# Fitting a nanobody to a helical face from Sulfolobus

A phenylalanine stands out from a helix near the start of our target, a conserved protein from Sulfolobus acidocaldarius. Around it lies a helical surface of aliphatic side chains, a tyrosine and a glutamine, bordered by charged residues. The binder is a nanobody of 125 residues. Every structure and binding outcome described here comes from a computer prediction, and none has been measured.

The target, possibly one domain of a larger protein: MSIDKDFLLIQDMILAKTSIEKALLHVNSRNEKTVYSWVQRELSGFFRKYSKNKDLANDIIKIQECISKEDYICLKQQLLSTKKKIEDQIDLLYKSMYRRAS

The starting nanobody: QVQLVESGGGSVQAGGSLRLSCVASGDTSSVYQYGWFRQAPGKEREGVAALIKSSGKTYYADSVKGRFTVSLDNAKNTVYLQMNSLKPEDTALYYCAAIRIRRLSDGRYLFTAYWGQGTQVTVSA

The predicted pose of the binder on its target:
Amino acid sequence: MSIDKDFLLIQDMILAKTSIEKALLHVNSRNEKTVYSWVQRELSGFFRKYSKNKDLANDIIKIQECISKEDYICLKQQLLSTKKKIEDQIDLLYKSMYRRAS
Amino acid sequence: QVQLVESGGGSVQAGGSLRLSCVASGDTSSVYQYGWFRQAPGKEREGVAALIKSSGKTYYADSVKGRFTVSLDNAKNTVYLQMNSLKPEDTALYYCAAIRIRRLSDGRYLFTAYWGQGTQVTVSA
């Protein structure tokens, strides 16, 4: 695997994290009646891009279930959990890449 | 806090060139990496180019290699994307990003991205 692809993969995972952070802004700023449509729109691209990613597919299903059920606590908890998972994946990828390059 | 302002977008015909600029301000000394990203209509935002600030090393998506060049003017805190041999599929909103790395007390690395508002590039056939 080339180092070029590793850096682009890290950028891609940072984009994924950004999508979740923007969804969390909606959770924290919209009323519970409208928040689900805002989050769905914000995350539509994220859902399409990562729905077949083995590390994130289950998280996506859980987020979509929380939206469908209009379960605010579920949605917030799943978004925070997904953010943490992405952060951990970036850390692991960076450390793996650093060891191979050094 | 890093603020980014992109400029230089516009309309060109296929085969043409554009140079995008991204002026960074704020705590730029802590930036690890600058990146250019793009989002075409109906598609997801994707990474296009990266530049590691300390080494000057650059990285490109396969779709733009040989046509695009990212560079940094440290004195002006300005990141450039030179785009040559433009194709209609390069049509997108182009974003600059500054990425910081912090090592947390538990040894994990936390990446934080700061984004510009984007500048539109339209390439007609």
């Amino acid at each position: 695997m080339s180092i070029d692809k590793d850096f682009l993969l890290i950028q891609d995972m940072i984009l994924a994290k950004t999508s979740i952070e923007k969804a969390l802004l909606h959770v924290n700023s919209r009323n519970e009646k409208t928040v689900y449509s805002w989050v769905q729109r914000e995350l539509s691209g994220f859902f399409r891009k990562y729905s077949k990613n083995k590390d994130l597919a289950n998280d996506i299903i859980k987020i979509q279930e929380c939206i469908s059920k209009e379960d605010y606590i579920c949605l917030k908890q799943q978004l925070l959990s997904t953010k943490k998972k992405i952060e951990d994946q970036i850390d692991l990828l960076y450390k793996s890449m650093y060891r191979r390059a050094s | 806090q890093v603020q980014l302002v992109e400029s230089g977008g516009g309309s060109v015909q296929a085969g043409g060139s554009l140079r995008l600029s991204c002026v960074a301000s704020g705590d730029t000394s802590s930036v690890y990496q600058y990146g250019w990203f793009r989002q075409a209509p109906g598609k997801e935002r994707e990474g296009v180019a990266a530049l590691i600030k300390s080494s000057g090393k650059t990285y490109y998506a396969d779709s733009v290699k040989g046509r695009f060049t990212v560079s940094l003017d440290n004195a002006k805190n300005t990141v450039y994307l030179q785009m040559n041999s433009l194709k209609p599929e390069d049509t997108a909103l182009y974003y600059c990003a500054a990425i910081r790395i912090r090592r947390l007390s538990d040894g994990r690395y936390l990446f934080t991205a700061y984004w510009g508002q984007g500048t539109q590039v339209t390439v007609s056939a």

Residues are numbered sequentially along each chain, without an antibody numbering scheme. At the outset, the nanobody's CDR1 and CDR2 loops gather around that phenylalanine, the target's Phe7. CDR3 stretches from target Ile14 across to Tyr94, and framework residues cover target Leu15. Each round mutates the best design so far, called the template, and is judged against it.

## 1. What do Y32W/Q33M do in CDR1?

Y32W/Q33M leaves predicted binding about the same, so the starting design remains the template. Trp32 keeps the tyrosine's contacts with target Phe7 and Tyr94 and adds Ile10, which the binder's Phe111 lets go. Met33 trades the glutamine's hydrogen bond to target Gln11 for contact with Phe7. Gains and losses may simply cancel.

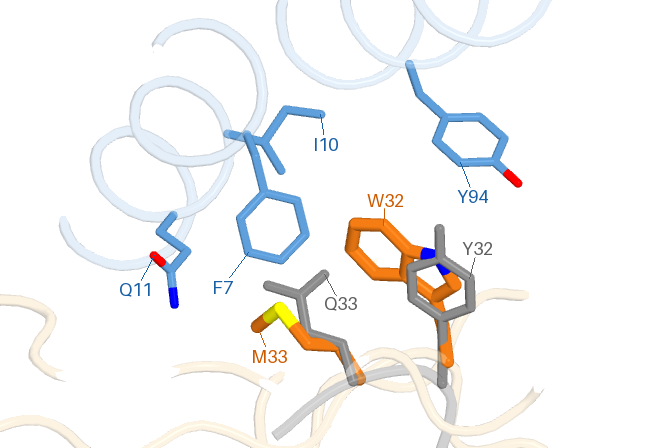
Y32W/Q33M near target Phe7, Ile10, Gln11 and Tyr94, with old side chains in gray, new ones in orange and target residues in blue. Here and below, any dashes link polar atoms that lie close in one sampled model; a bond that most other predictions lack is treated as absent in the text.

## 2. How does Y59T fare in CDR2?

Y59T is predicted to bind better and becomes the template. Tyr59 lay against target Ile3, Asp4 and Phe7. The smaller threonine touches Asp4 and Leu8 and hydrogen-bonds to the Asp4 backbone. Elsewhere, the binder's Gly47 gains a backbone hydrogen bond to target Asp12, and its Asp62 forms a salt bridge with target Lys5. Removing the ring may let this flank settle closer.

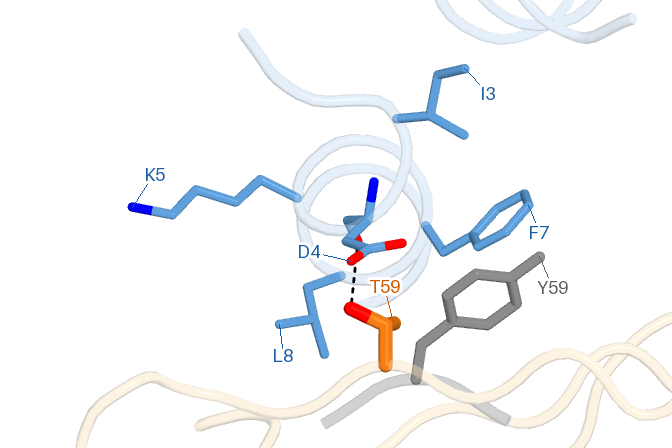
Y59T with target Ile3, Asp4, Lys5, Phe7 and Leu8.

## 3. What happens with Y109D in CDR3?

Predicted affinity falls sharply with Y109D, and the template stands. Tyr109 rested against target Tyr94 and Lys95. The aspartate keeps the Tyr94 contact and the backbone hydrogen bond to target Asp91, and even forms a salt bridge with Lys95. However, it sits near Asp91's negative charge, while the binder's Arg103 comes near the positive Lys95. Repulsion and the lost ring probably outweigh the new bridge.

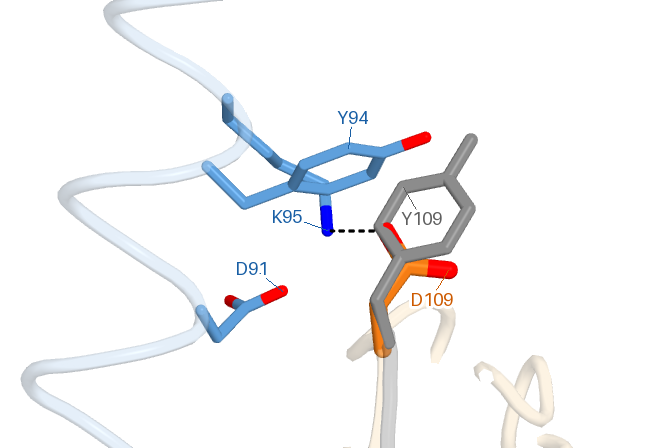
Y109D with target Asp91, Tyr94 and Lys95.

## 4. Where does T58L/I99D rank?

T58L/I99D ranks far lower and is dropped. In the template, CDR2's Thr58 only grazes target Asp4, while CDR3's Ile99 rests against target Ile14. The variant has no reliably predicted binding arrangement. Burying a charge against Ile14 is a plausible problem, but the two mutations cannot be separated.

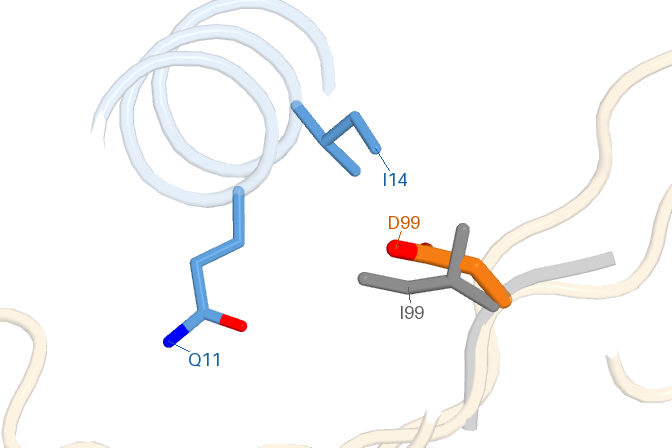
I99D with target Gln11 and Ile14, the variant overlaid on the earlier design's pose.

## 5. What about two phenylalanines, Q33F/Y109F?

Q33F/Y109F is predicted to improve binding, and both mutations enter the template. Phe33 replaces a hydrogen bond to target Gln11 with a broad contact across Phe7, Gln11 and Ile14. Phe109 keeps the tyrosine's contacts without its hydroxyl. The binder's Ala50 also meets target Phe7, though hydrogen bonds from binder Gly47, Ala49 and Thr59 disappear. The extra nonpolar contact at position 33 is a tempting explanation, but neither mutation is tested alone.

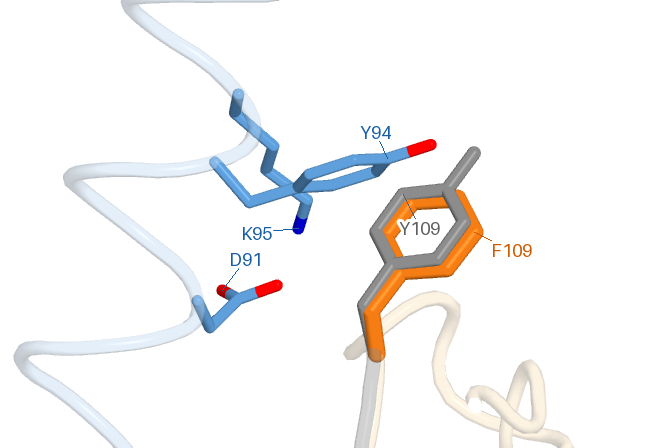
Y109F with target Asp91, Tyr94 and Lys95.

## 6. How does K57N/L110V compare?

K57N/L110V is predicted to bind worse, so neither mutation stays. In CDR2, Lys57 formed a salt bridge with target Asp4, whereas the neutral asparagine finds no lasting partner. In CDR3, Leu110 leaned on target Glu87, and the shorter valine merely brushes Lys17. Either loss could matter, despite new contacts from binder Thr59 and Phe111.

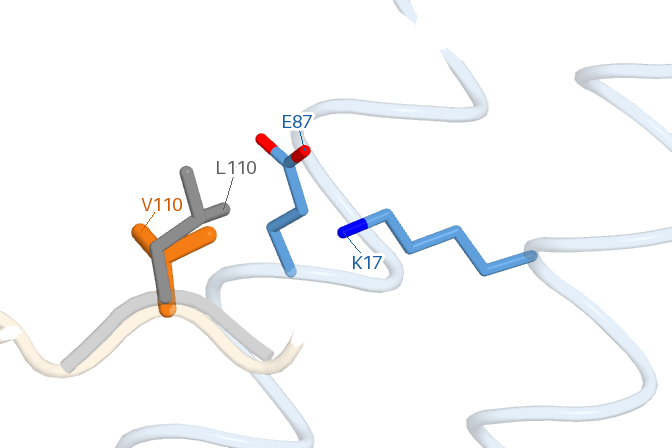
L110V with target Lys17 and Glu87.

## 7. What comes of Y32M/K57N?

Y32M/K57N is far inferior by the score and is set aside. Asn57 again gives up the bridge to target Asp4. Met32 reaches target Tyr94 but loses the tyrosine's contact with Phe7, and the neighboring binder Phe33 slips off target Ile14. A flexible chain may support this cluster less well than a ring, though K57N could share the blame.

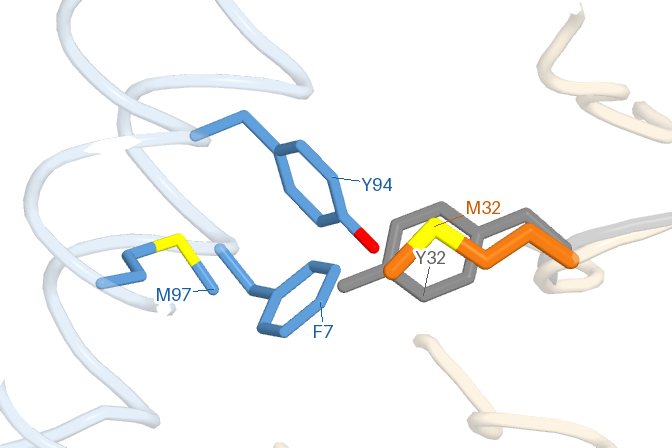
Y32M with target Phe7, Tyr94 and Met97.

## 8. What does F111L do in CDR3?

Predicted affinity rises with F111L, which joins the template. Leucine retains the contact with target Ile90 and the backbone hydrogen bond to Lys17, but gives up the ring's contact with Tyr94. Meanwhile, binder Phe33 reaches target Ile10, and binder Thr59 hydrogen-bonds to target Gln11. The benefit seems indirect, with a smaller side chain letting other parts of the interface fit better.

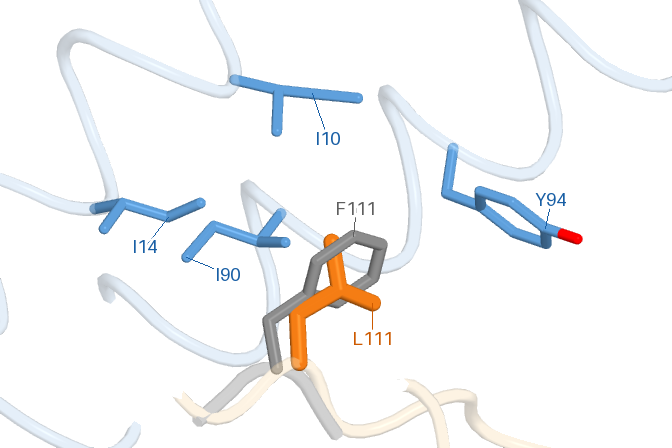
F111L with target Ile10, Ile14, Ile90 and Tyr94.

## 9. How does L111V fare at the same spot?

L111V is predicted to bind much worse, so leucine stays. Valine keeps both of leucine's interactions and adds target Ile14, yet contacts shift elsewhere. Binder Ala50 leaves target Phe7, Thr59 swaps its hydrogen bond from target Gln11 to Asp4, and Gly107 loses its backbone bond to target Lys95. Valine is shorter and branches closer to the backbone, which may alter how the loop sits.

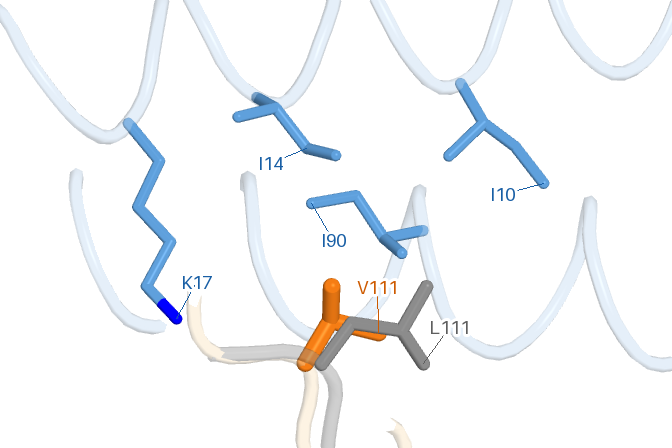
L111V with target Ile10, Ile14, Lys17 and Ile90.

## 10. What is the effect of I99Y?

I99Y ranks far below the template and is not kept. The tyrosine preserves isoleucine's contact with target Ile14 and extends to Gln11. But binder Phe33 and Phe37 both lose Gln11, and the bridge from binder Lys57 to target Asp4 breaks. The ring appears to crowd its neighbors, and a few new framework contacts do not compensate.

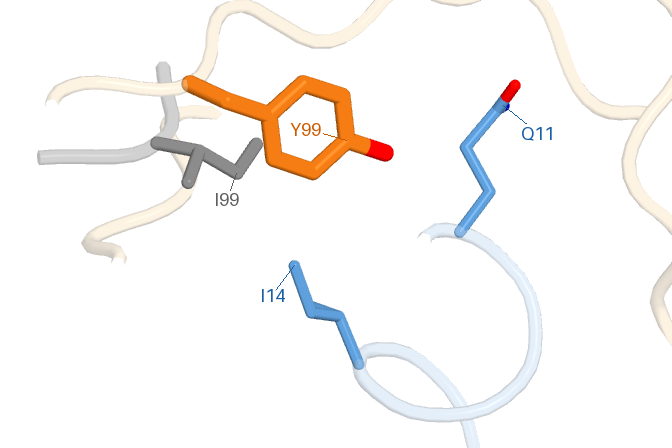
I99Y with target Gln11 and Ile14.

## 11. What happens with L110E?

L110E is predicted to impair binding severely, leaving the template unchanged. Leucine lay against target Glu87, while the new glutamate makes no consistent contact. Two negative side chains would be expected to avoid each other. Farther away, binder Lys57 loses its salt bridge and Thr59 its hydrogen bond to target Gln11.

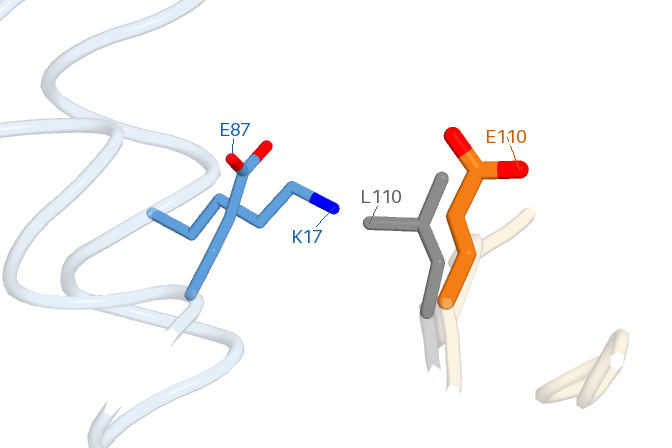
L110E with target Lys17 and Glu87.

## 12. Where does Y32D/L111Y land?

Y32D/L111Y ranks much lower and is discarded. The template's Tyr32 touches target Tyr94, and its Leu111 touches target Ile90, but the variant cannot be placed on the target with confidence. One mutation puts charge beside an aromatic ring, and the other restores bulk where leucine beat phenylalanine. Either or both could be responsible.

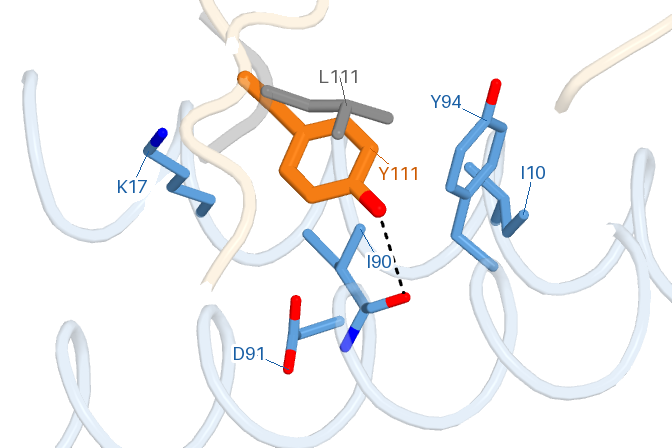
L111Y with target Ile10, Lys17, Ile90, Asp91 and Tyr94.

## 13. How do the polar replacements Y32R/I52Q compare?

Predicted affinity falls with Y32R/I52Q, and the template holds. Tyr32 met target Tyr94 and CDR2's Ile52 met target Phe7, yet neither replacement keeps a stable contact. Binder Phe33 shifts toward target Tyr94 and away from Ile10 and Gln11, and the Lys57 bridge is lost. Together, these polar side chains seem poorly suited to covering the target's two rings.

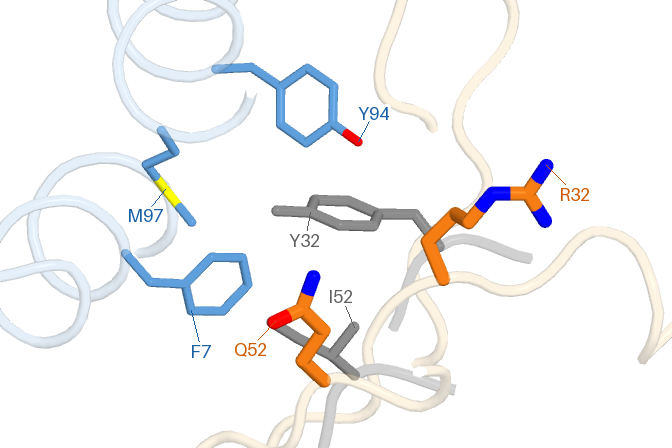
Y32R/I52Q with target Phe7, Tyr94 and Met97.

## 14. What does A50Y do in CDR2?

A50Y is far inferior by the score, so alanine remains. Its lone methyl group sits against target Phe7, and with tyrosine there the prediction settles on no dependable complex. A spot that alanine already fills probably has little room for a ring.

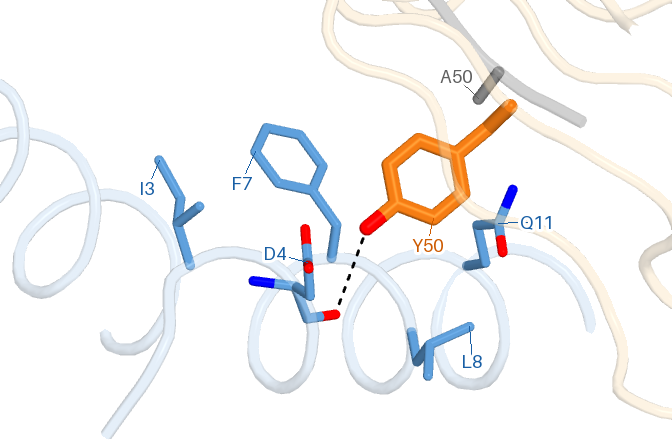
A50Y with target Ile3, Asp4, Phe7, Leu8 and Gln11.

## 15. What comes of F33D in CDR1?

F33D is predicted to bind far worse and is rejected. Phe33 spans target Phe7, Ile10, Gln11 and Ile14, whereas the aspartate variant has no trustworthy docked structure. Glutamine and methionine both allowed a complex earlier, so the likely trouble is burying a charge on this mostly nonpolar patch while also losing the ring.

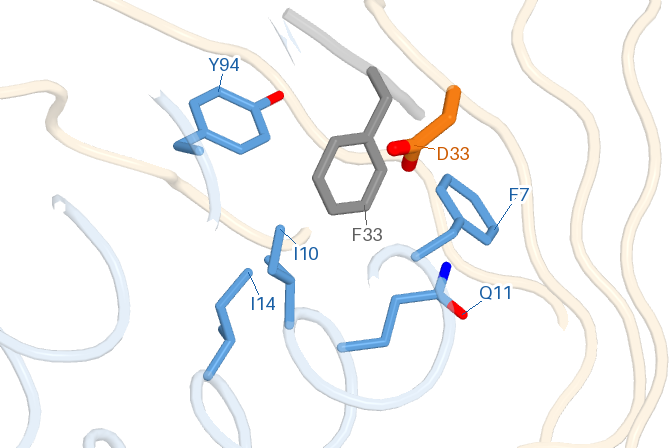
F33D with target Phe7, Ile10, Gln11, Ile14 and Tyr94.

## 16. How does A50I/L110P fare?

A50I/L110P ranks far lower, and neither mutation is carried forward. Ala50 touched target Phe7 and Leu110 touched target Glu87, but the variant's position on the target is too uncertain to read. Isoleucine may crowd Phe7, and proline may distort CDR3 beside Leu111's backbone hydrogen bond. The pairing hides their separate effects.

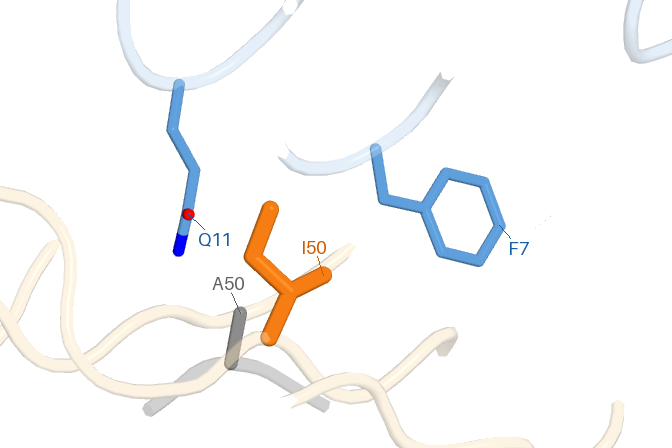
A50I with target Phe7 and Gln11.

## 17. What about K57R/L110F?

With K57R/L110F, predicted affinity falls steeply, so the template is retained. Arginine keeps the positive charge but lies against target Ile3 instead of bridging to Asp4. Phe110 touches target Glu87 just as leucine did. The missing bridge may contribute, but the contacts do not explain so large a drop.

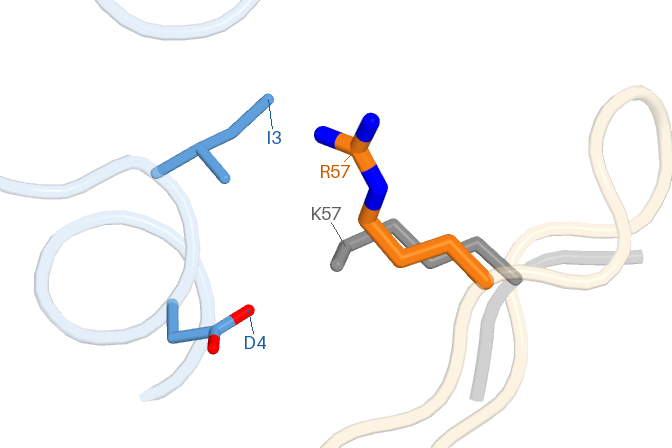
K57R with target Ile3 and Asp4.

## 18. What is the effect of I52M?

I52M is predicted to bind worse, and isoleucine stays. Both side chains touch target Phe7, so the contacts offer no explanation. Methionine's greater flexibility may make it a less snug partner for the ring.

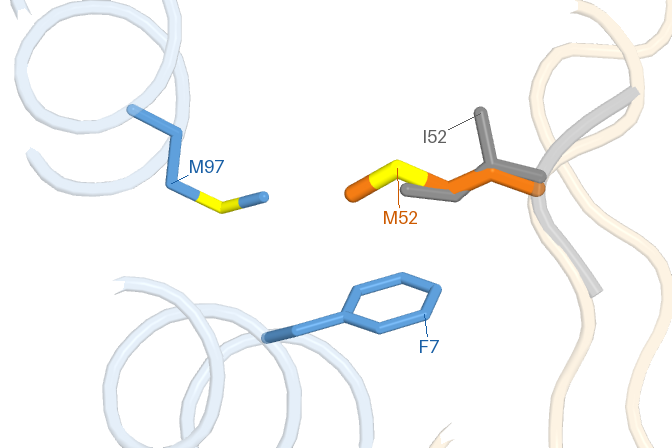
I52M with target Phe7 and Met97.

## What this target wants

The best design is the template from round 8, carrying Q33F/Y59T/Y109F/F111L. It ranks far higher than the starting nanobody, and its interface is predicted with confidence.

Its sequence: QVQLVESGGGSVQAGGSLRLSCVASGDTSSVYFYGWFRQAPGKEREGVAALIKSSGKTTYADSVKGRFTVSLDNAKNTVYLQMNSLKPEDTALYYCAAIRIRRLSDGRFLLTAYWGQGTQVTVSA

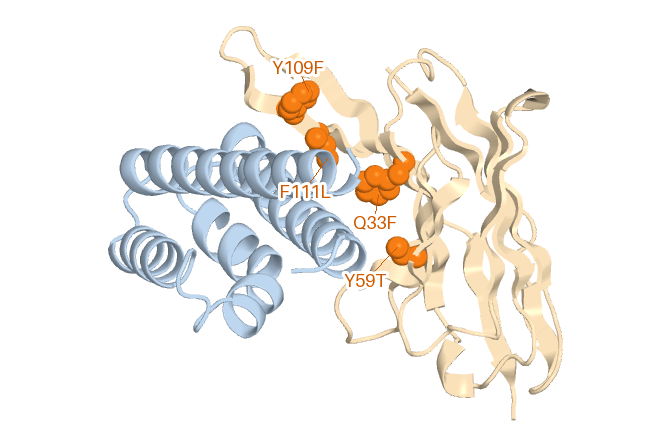
The whole final complex, with the target in pale blue, the binder in pale orange and side chains that differ from the start as orange spheres.

The predictions favor a closely fitted, nonpolar cover over target Phe7, Ile10 and Ile14. In the binder, that means a ring at position 33, a tiny alanine at 50 and isoleucines at 52 and 99. Threonine is preferred to tyrosine at 59, where it ends up hydrogen-bonded to target Gln11, and Lys57 supplies a salt bridge to target Asp4.

Around target Tyr94, the favored designs keep aromatic residues at binder positions 32 and 109. Leucine is the best residue tried at both 110, against target Glu87, and 111, against target Ile90. CDR3 backbone hydrogen bonds to target Lys17, Asp91 and Lys95 complete this side. Binder Phe37 and Trp115 over target Leu15, and the salt bridges from binder Glu44 and Arg108 to target Arg48 and Asp88, are also present, though never tested by mutation.

The predictions argue against acidic residues at binder positions 33, 109 and 110, against large rings at 50 and 99, and against shortening Leu111 to valine. On this surface, an added contact is of little use when it unsettles the ones around it.